# Nanobody substitutions against a Luteibacter anthropi DUF3606 protein

The target is a DUF3606 domain-containing protein from Luteibacter anthropi.

Target sequence: MNVVGINTTDLSKIRIDINQATDLRYWMRNLGVTAHELCLAVAAAGDVPTDVRAEIRRRRRMFAPDRA

Starting nanobody, numbered sequentially: EVQLQASGGGLVQAGGSLRLSCAASGRTDDTLIMAWFRQAPGKEREFVTAILLALNKASYTDSVKGRFTISRDNAKNTVYLEMNSLKPEDTAVYYCATSRYYDSSSYTRPSSYDYWGQGTQVTVSS

Predicted complex (target, then binder):
């Protein structure tokens, strides 16, 4: 009764679903971004984590005031 | 910092079962993935299974699918590995590990994990 049910899946193919609160929070933590930043990255790059990470990196290079 | 204590190992006959525990303490709220690895004598540490904690999704290496089950207990910050139908080739020291980051291409590599337990010996006799 104290054990949480776990779904077996292919962890190499996980997609980001920003419409699920648990996913939003998980990926905000994993990528180190705000909800706003995550939603913008998904809108621009789609829902594949590696594409989203690349988009976040691109945006931070362009808009980070403390970076050359 | 996270401290991990793996326990539950022992000696068991082939076909038997064991349940391993990995209890986490310290700053555990940033942990995104927890995994079990094992290392047999003379071999490299190999991936067994991992769980994406908040998402409750897990995968297994092929050799343990259908026999091993990873689970967790929210109330105790504990992850379990239930091992059934054990074989002599499952003999190894089993380690639990955690990371604050999950990467879909590298989560099976030991180098992707920041914190490690001491390990617990599992010995399966024929």
């Amino acid at each position: 009764m104290n054990v949480v049910g776990i779904n077996t899946t292919d962890l190499s193919k996980i997609r980001i679903d920003i419409n699920q609160a648990t996913d939003l929070r998980y990926w905000m933590r994993n990528l180190g971004v705000t909800a706003h930043e995550l939603c913008l990255a998904v809108a621009a790059a789609g829902d594949v984590p590696t594409d989203v990470r690349a988009e976040i990196r691109r945006r931070r290079r362009m808009f980070a005031p403390d970076r050359a | 910092e996270v401290q991990l204590q793996a326990s539950g190992g022992g000696l068991v006959q082939a076909g038997g079962s064991l349940r391993l525990s990995c209890a986490a303490s310290g700053r555990t709220d940033d942990t995104l993935i927890m995994a079990w690895f094992r290392q047999a004598p003379g071999k490299e540490r190999e991936f067994v299974t991992a769980i994406l904690l908040a998402l409750n999704k897990a995968s297994y290496t092929d050799s343990v699918k259908g026999r091993f089950t990873i689970s967790r207990d929210n109330a105790k910050n504990t992850v379990y590995l239930e091992m059934n139908s054990l074989k002599p080739e499952d003999t190894a020291v089993y380690y639990c590990a955690t990371s604050r980051y999950y990467d879909s291409s590298s989560y099976t590599r030991p180098s992707s994990y920041d914190y490690w337990g001491q390990g617990t010996q599992v010995t399966v006799s024929s």

All structures and outcomes here come from computation, and no affinity has been measured.

Mutant 1. Ala54→Pro + Leu55→Asn + Tyr102→Gly. In the starting binder, the first baseline, CDR2's Ala54 grazes target Thr22 and Tyr26, and Leu55 rests on Asp23 and Tyr26. CDR3's Tyr102 lies against target Leu11 and Trp27 and hydrogen-bonds to Asn30 and the Leu11 backbone. The predicted effect on binding is a large reduction. No reliable pose emerges. Losing two large nonpolar surfaces is a plausible cause, but the substitutions cannot be separated.

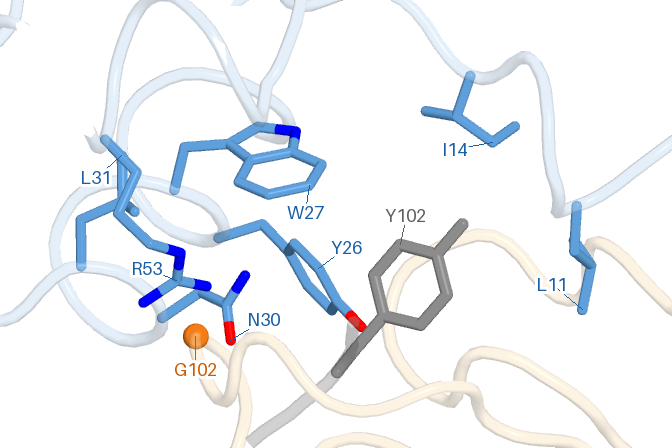
Tyr102→Gly laid onto the earlier design's pose, with the old side chain gray, the new residue orange and target residues, including Leu11, Trp27 and Asn30, blue. In every panel, a dashed line is a polar contact in that particular model; the discussion ignores those that don't recur across predictions.

Mutant 2. Leu32→Ile. This CDR1 leucine sits against Tyr26, Arg29 and Asn30 on a target helix, and its backbone hydrogen-bonds to Tyr26. With Ile32 in place, the binder is predicted to underperform the baseline. Isoleucine keeps the same contacts, so they do not explain the drop.

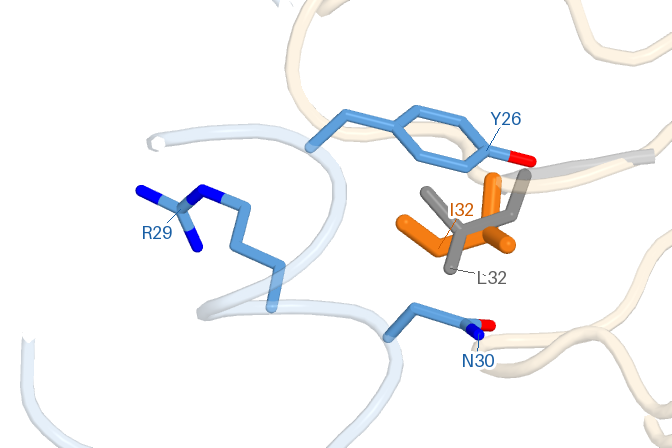
Leu32→Ile beside target Tyr26, Arg29 and Asn30.

Mutant 3. Tyr101→Lys. The CDR3 tyrosine only brushes target Asn30. Predicted affinity goes up, and this mutant becomes the baseline. Lysine makes the same light contact, leaving the gain without an evident cause.

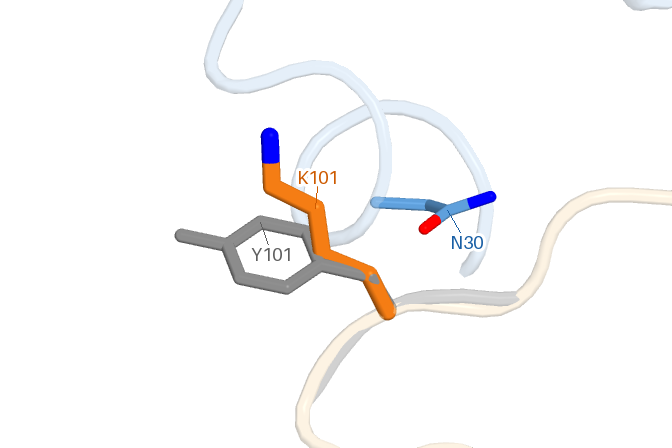
Tyr101→Lys near target Asn30.

Mutant 4. Leu52→Ile. In CDR2, Leu52 touches both Leu11 in a target loop and Tyr26 on the helix. Once Ile52 is in the sequence, affinity is expected to be much lower. Isoleucine keeps both partners, and binder Thr31 and Ser59 gain contacts, but binder Leu32 loses its hold on target Tyr26 and Arg29. Branching closer to the backbone may unsettle the neighboring Leu32.

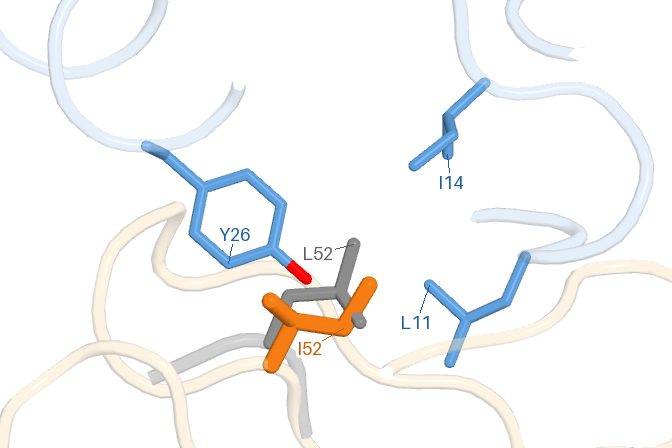
Leu52→Ile among target Leu11, Ile14 and Tyr26.

Mutant 5. Leu32→Asn. The binder's leucine again starts against target Tyr26, Arg29 and Asn30. The substitution renders the binder much less potent in the prediction. Asparagine hydrogen-bonds to Tyr26 and Asn30 and still leans on Tyr26, but no longer lies against Arg29 or Asn30. In this background, the new bonds apparently do not make up for leucine's fit.

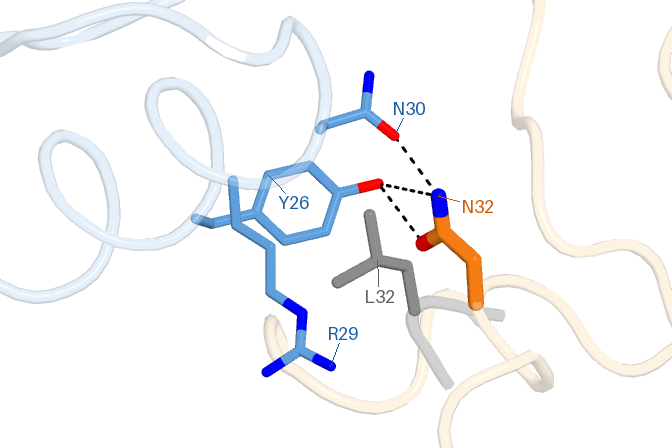
Leu32→Asn facing target Tyr26, Arg29 and Asn30.

Mutant 6. Tyr102→Phe. The binder's tyrosine contacts target Leu11 and Trp27, with a side-chain hydrogen bond to the Leu11 backbone. The binder with Phe102 is predicted to outbind the baseline, and replaces it. That bond disappears, but the ring adds target Ile14 and Tyr26, and the backbone bond to Asn30 survives. This largely nonpolar pocket probably suits a ring with no hydroxyl to bury.

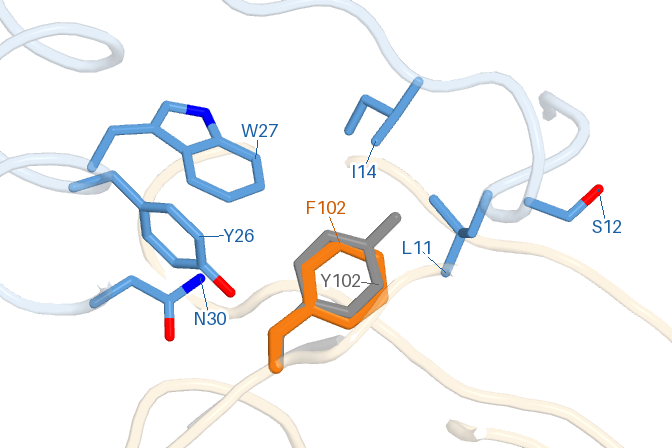
Tyr102→Phe among target Leu11, Ile14, Tyr26 and Trp27.

Mutant 7. Leu32→Asp + Leu52→Ile + Ser105→Leu. Binder Leu32 lies along the target helix, Leu52 spans target Leu11 and Tyr26, and CDR3's Ser105 has no lasting contact. The computed effect on binding is an improvement, and all three substitutions enter the baseline.

Asp32 hydrogen-bonds to target Tyr26 and Asn30, Ile52 keeps leucine's partners, and Leu105 reaches target Thr50. Binder Ala54, Ser59 and Arg72 gain contacts with Tyr26, Thr9 and Ile6 respectively, while Phe102 loses Tyr26. No single substitution can be credited. Since Ile52 alone was strongly unfavorable, its effect seems to depend on context, perhaps on whether position 32 holds leucine.

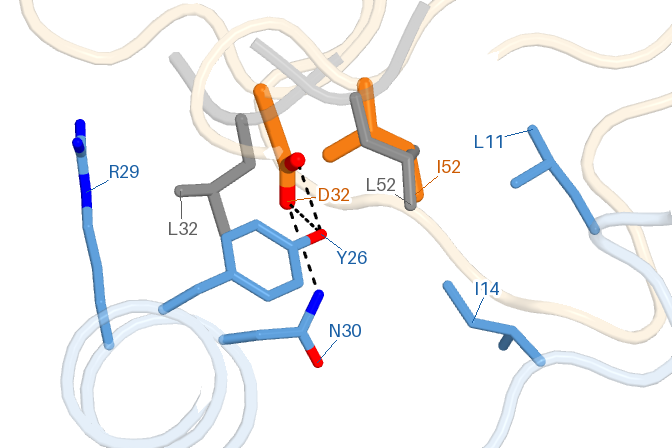
Leu32→Asp + Leu52→Ile with target Leu11, Tyr26, Arg29 and Asn30.

Mutant 8. Asp30→Gln. This CDR1 aspartate makes only glancing contact with target Arg29. With Gln30 in place, the binder roughly matches the baseline in the prediction, and the substitution is not kept. Glutamine is equally peripheral, suggesting that the negative charge contributes little.

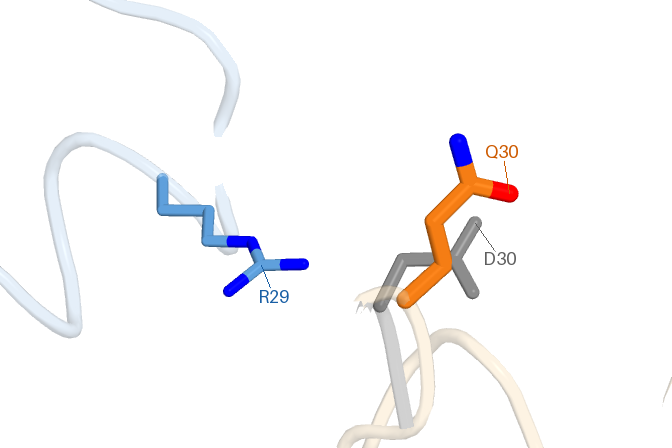
Asp30→Gln near target Arg29.

Mutant 9. Ile52→Leu + Ser104→Arg + Leu105→Ile. Binder Ile52 touches target Leu11 and Tyr26, while in CDR3 Ser104 meets Ser12 and Leu105 meets Thr50. Predicted affinity goes down sharply, and the baseline stands.

Leu52 keeps the same partners. Arg104 reaches target Ile14 and Pro49 and hydrogen-bonds to Thr50 and the Ser12 backbone, but Ile105 hardly meets Thr50. Three hydrogen bonds vanish: binder Asp29 to Arg29, Asp32 to Asn30 and Tyr107 to Ser12. Fitting the arginine may displace established contacts, though either other substitution could be responsible.

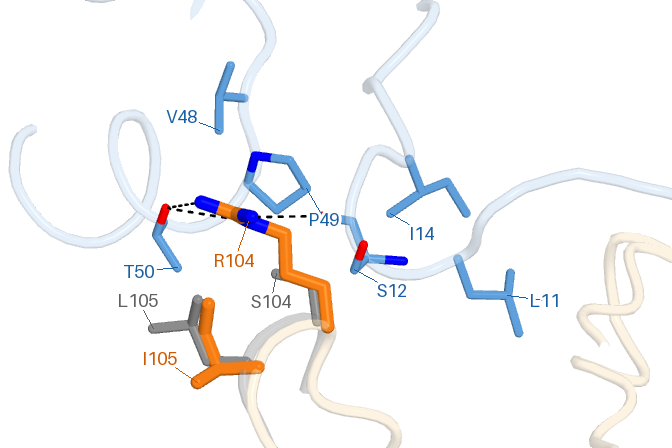
Ser104→Arg + Leu105→Ile near target Ser12, Ile14, Pro49 and Thr50.

Mutant 10. Asp32→Glu + Phe102→Leu + Leu105→Val. Binder Asp32 bonds to target Tyr26 and Asn30, Phe102 sits among Leu11, Ile14 and Trp27, and Leu105 touches Thr50. Once these substitutions are in, affinity is expected to be far lower. Glu32 trades its hydrogen bonds for a salt bridge with target Arg29, Leu102 only skims Asn30, and Val105 has no stable partner. The vacated pocket is a likely contributor, although all three positions lose contacts.

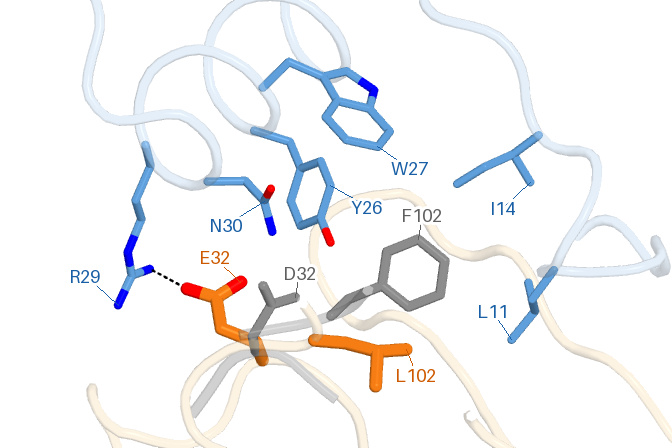
Phe102→Leu + Asp32→Glu with target Leu11, Trp27, Arg29 and Asn30.

Mutant 11. Ile52→Arg. The binder's isoleucine lies against target Leu11 and Tyr26. Arginine renders the binder far less potent in the prediction. The complex has no dependable pose, probably because a long, charged side chain fits poorly between these hydrophobic neighbors.

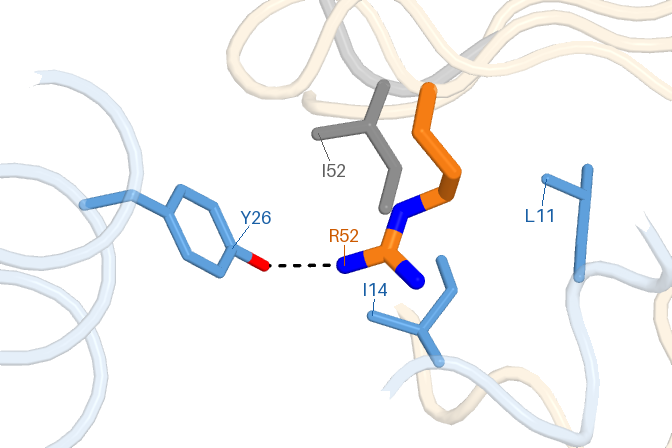
Ile52→Arg with target Leu11, Ile14 and Tyr26.

Mutant 12. Ala50→Trp. This CDR2 alanine lightly touches target Leu11. The binder with Trp50 is predicted to fall far short of the baseline. Its placement becomes uncertain, suggesting there is no room for an indole ring beside the target loop.

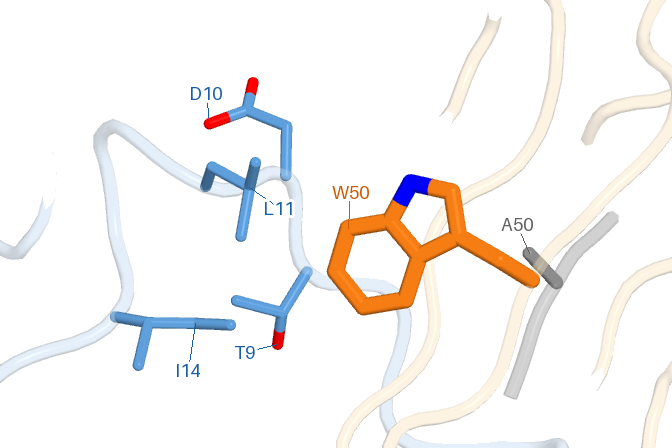
Ala50→Trp beside target Thr9, Asp10, Leu11 and Ile14.

Mutant 13. Thr31→Arg. The CDR1 threonine has no persistent target contact. The predicted effect on binding is about neutral, and Thr31 stays. Arginine finds no partner either. Binder Asp29 loses its backbone bond to target Arg29, and binder Arg72 leaves Ile6, so those two contacts appear dispensable.

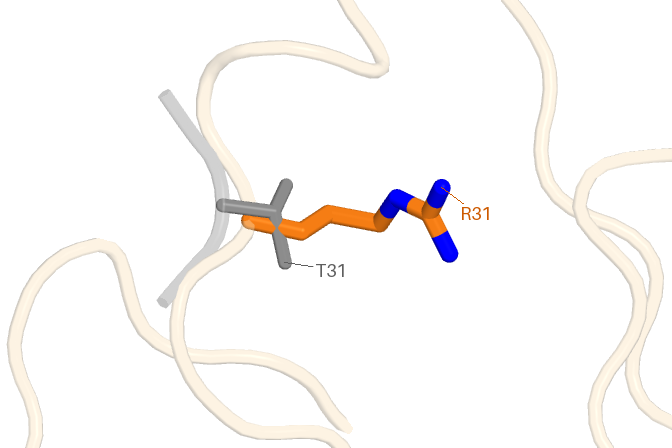
Thr31→Arg, with no target residue close enough to draw.

Mutant 14. Asp32→Phe. The binder's aspartate hydrogen-bonds to target Tyr26 and Asn30. With Phe32 in place, the binder is predicted to underperform the baseline by a wide margin. The ring makes no lasting contact, and binder Asp29, Arg72 and Tyr107 each lose an interaction. Phenylalanine cannot make aspartate's bonds and is probably too bulky to sit as leucine did.

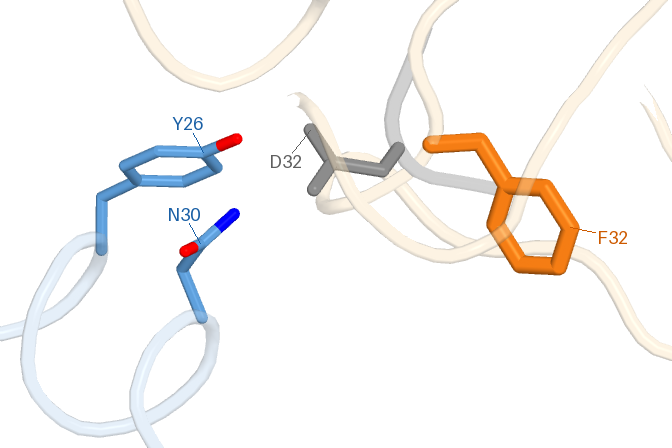
Asp32→Phe near target Tyr26 and Asn30.

Mutant 15. Asn56→His. In CDR2, Asn56 touches target Ile6 and pairs backbone to backbone with Asn7. Predicted affinity stays about the same, so Asn56 is retained. Histidine touches target Val4 instead of Ile6 and keeps the backbone bond, which likely matters more than the side chain.

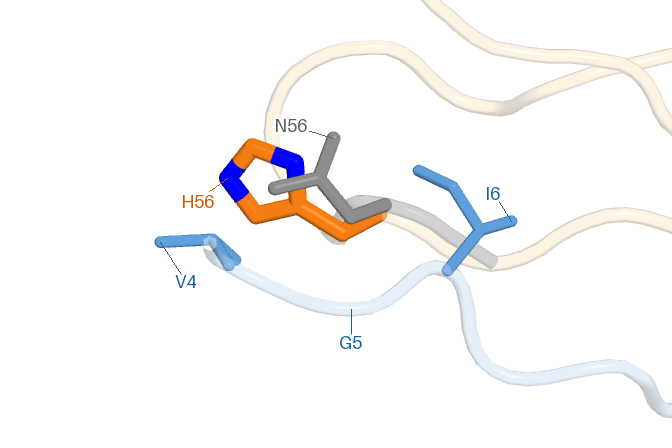
Asn56→His alongside target Val4, Gly5 and Ile6.

Mutant 16. Ser59→Gly. The CDR2 serine contacts target Leu11 and hydrogen-bonds to the Thr9 backbone. Once Gly59 is in the sequence, expected affinity is essentially unchanged, and the baseline stands. Glycine only grazes both residues, while binder Lys57 picks up target Ile14. The serine's bond seems either minor or readily offset.

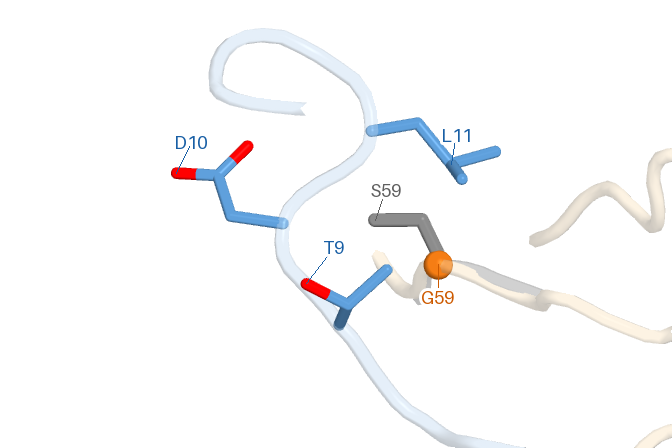
Ser59→Gly beside target Thr9, Asp10 and Leu11.

Mutant 17. Ile33→Phe + Ile52→Phe + Phe102→Met. CDR1's Ile33 brushes target Leu11, Ile52 contacts Leu11 and Tyr26, and Phe102 occupies the pocket by Trp27. Together the substitutions render the binder much less potent in the prediction. No trustworthy pose results. Two new rings may crowd Leu11 while methionine fills the pocket less well, but their separate effects are unknown.

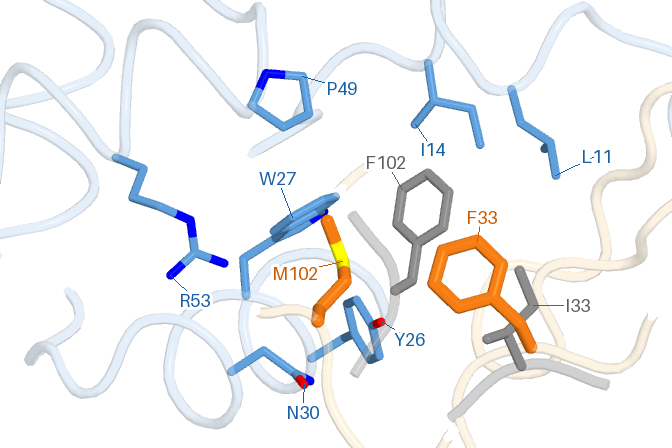
Phe102→Met + Ile33→Phe with target Leu11, Ile14, Tyr26 and Trp27.

The best design overall is mutant 7, carrying Leu32→Asp + Leu52→Ile + Tyr101→Lys + Tyr102→Phe + Ser105→Leu. It is predicted to bind far better than the starting nanobody, with a confidently modelled interface.

Final sequence: EVQLQASGGGLVQAGGSLRLSCAASGRTDDTDIMAWFRQAPGKEREFVTAIILALNKASYTDSVKGRFTISRDNAKNTVYLEMNSLKPEDTAVYYCATSRKFDSLSYTRPSSYDYWGQGTQVTVSS

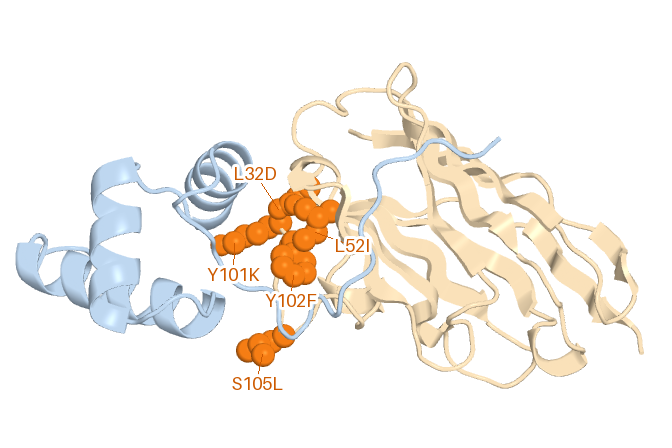
The final complex, with the target pale blue, the binder pale orange and side chains that differ from the start as orange spheres.

The predictions favor a binder that holds both the target's Ile6–Ile14 loop and the helix bearing Tyr26, Trp27 and Asn30. Binder position 102 does best with phenylalanine against Leu11, Ile14 and Trp27. Position 52 suits a medium aliphatic side chain between Leu11 and Tyr26, with Leu55 also resting on the helix. Short, hydrogen-bonding Asp32, Ile52 and the Leu105 that reaches Thr50 are supported only as a set. Lys101 is favored over tyrosine for unclear reasons.

In the final model, binder Asn56 and Ala58 pair with the target loop's backbone, Tyr107 engages Leu11 and Ser12, and Asp103 forms a salt bridge with Arg53. Binder positions 30, 31, 56 and 59 each tolerate the one substitution tried. The predictions argue against bulky rings at 32 or 50, arginine at 52, and combinations that remove the ring at 102. They also disfavor new hydrogen bonds or salt bridges that come at the cost of established contacts.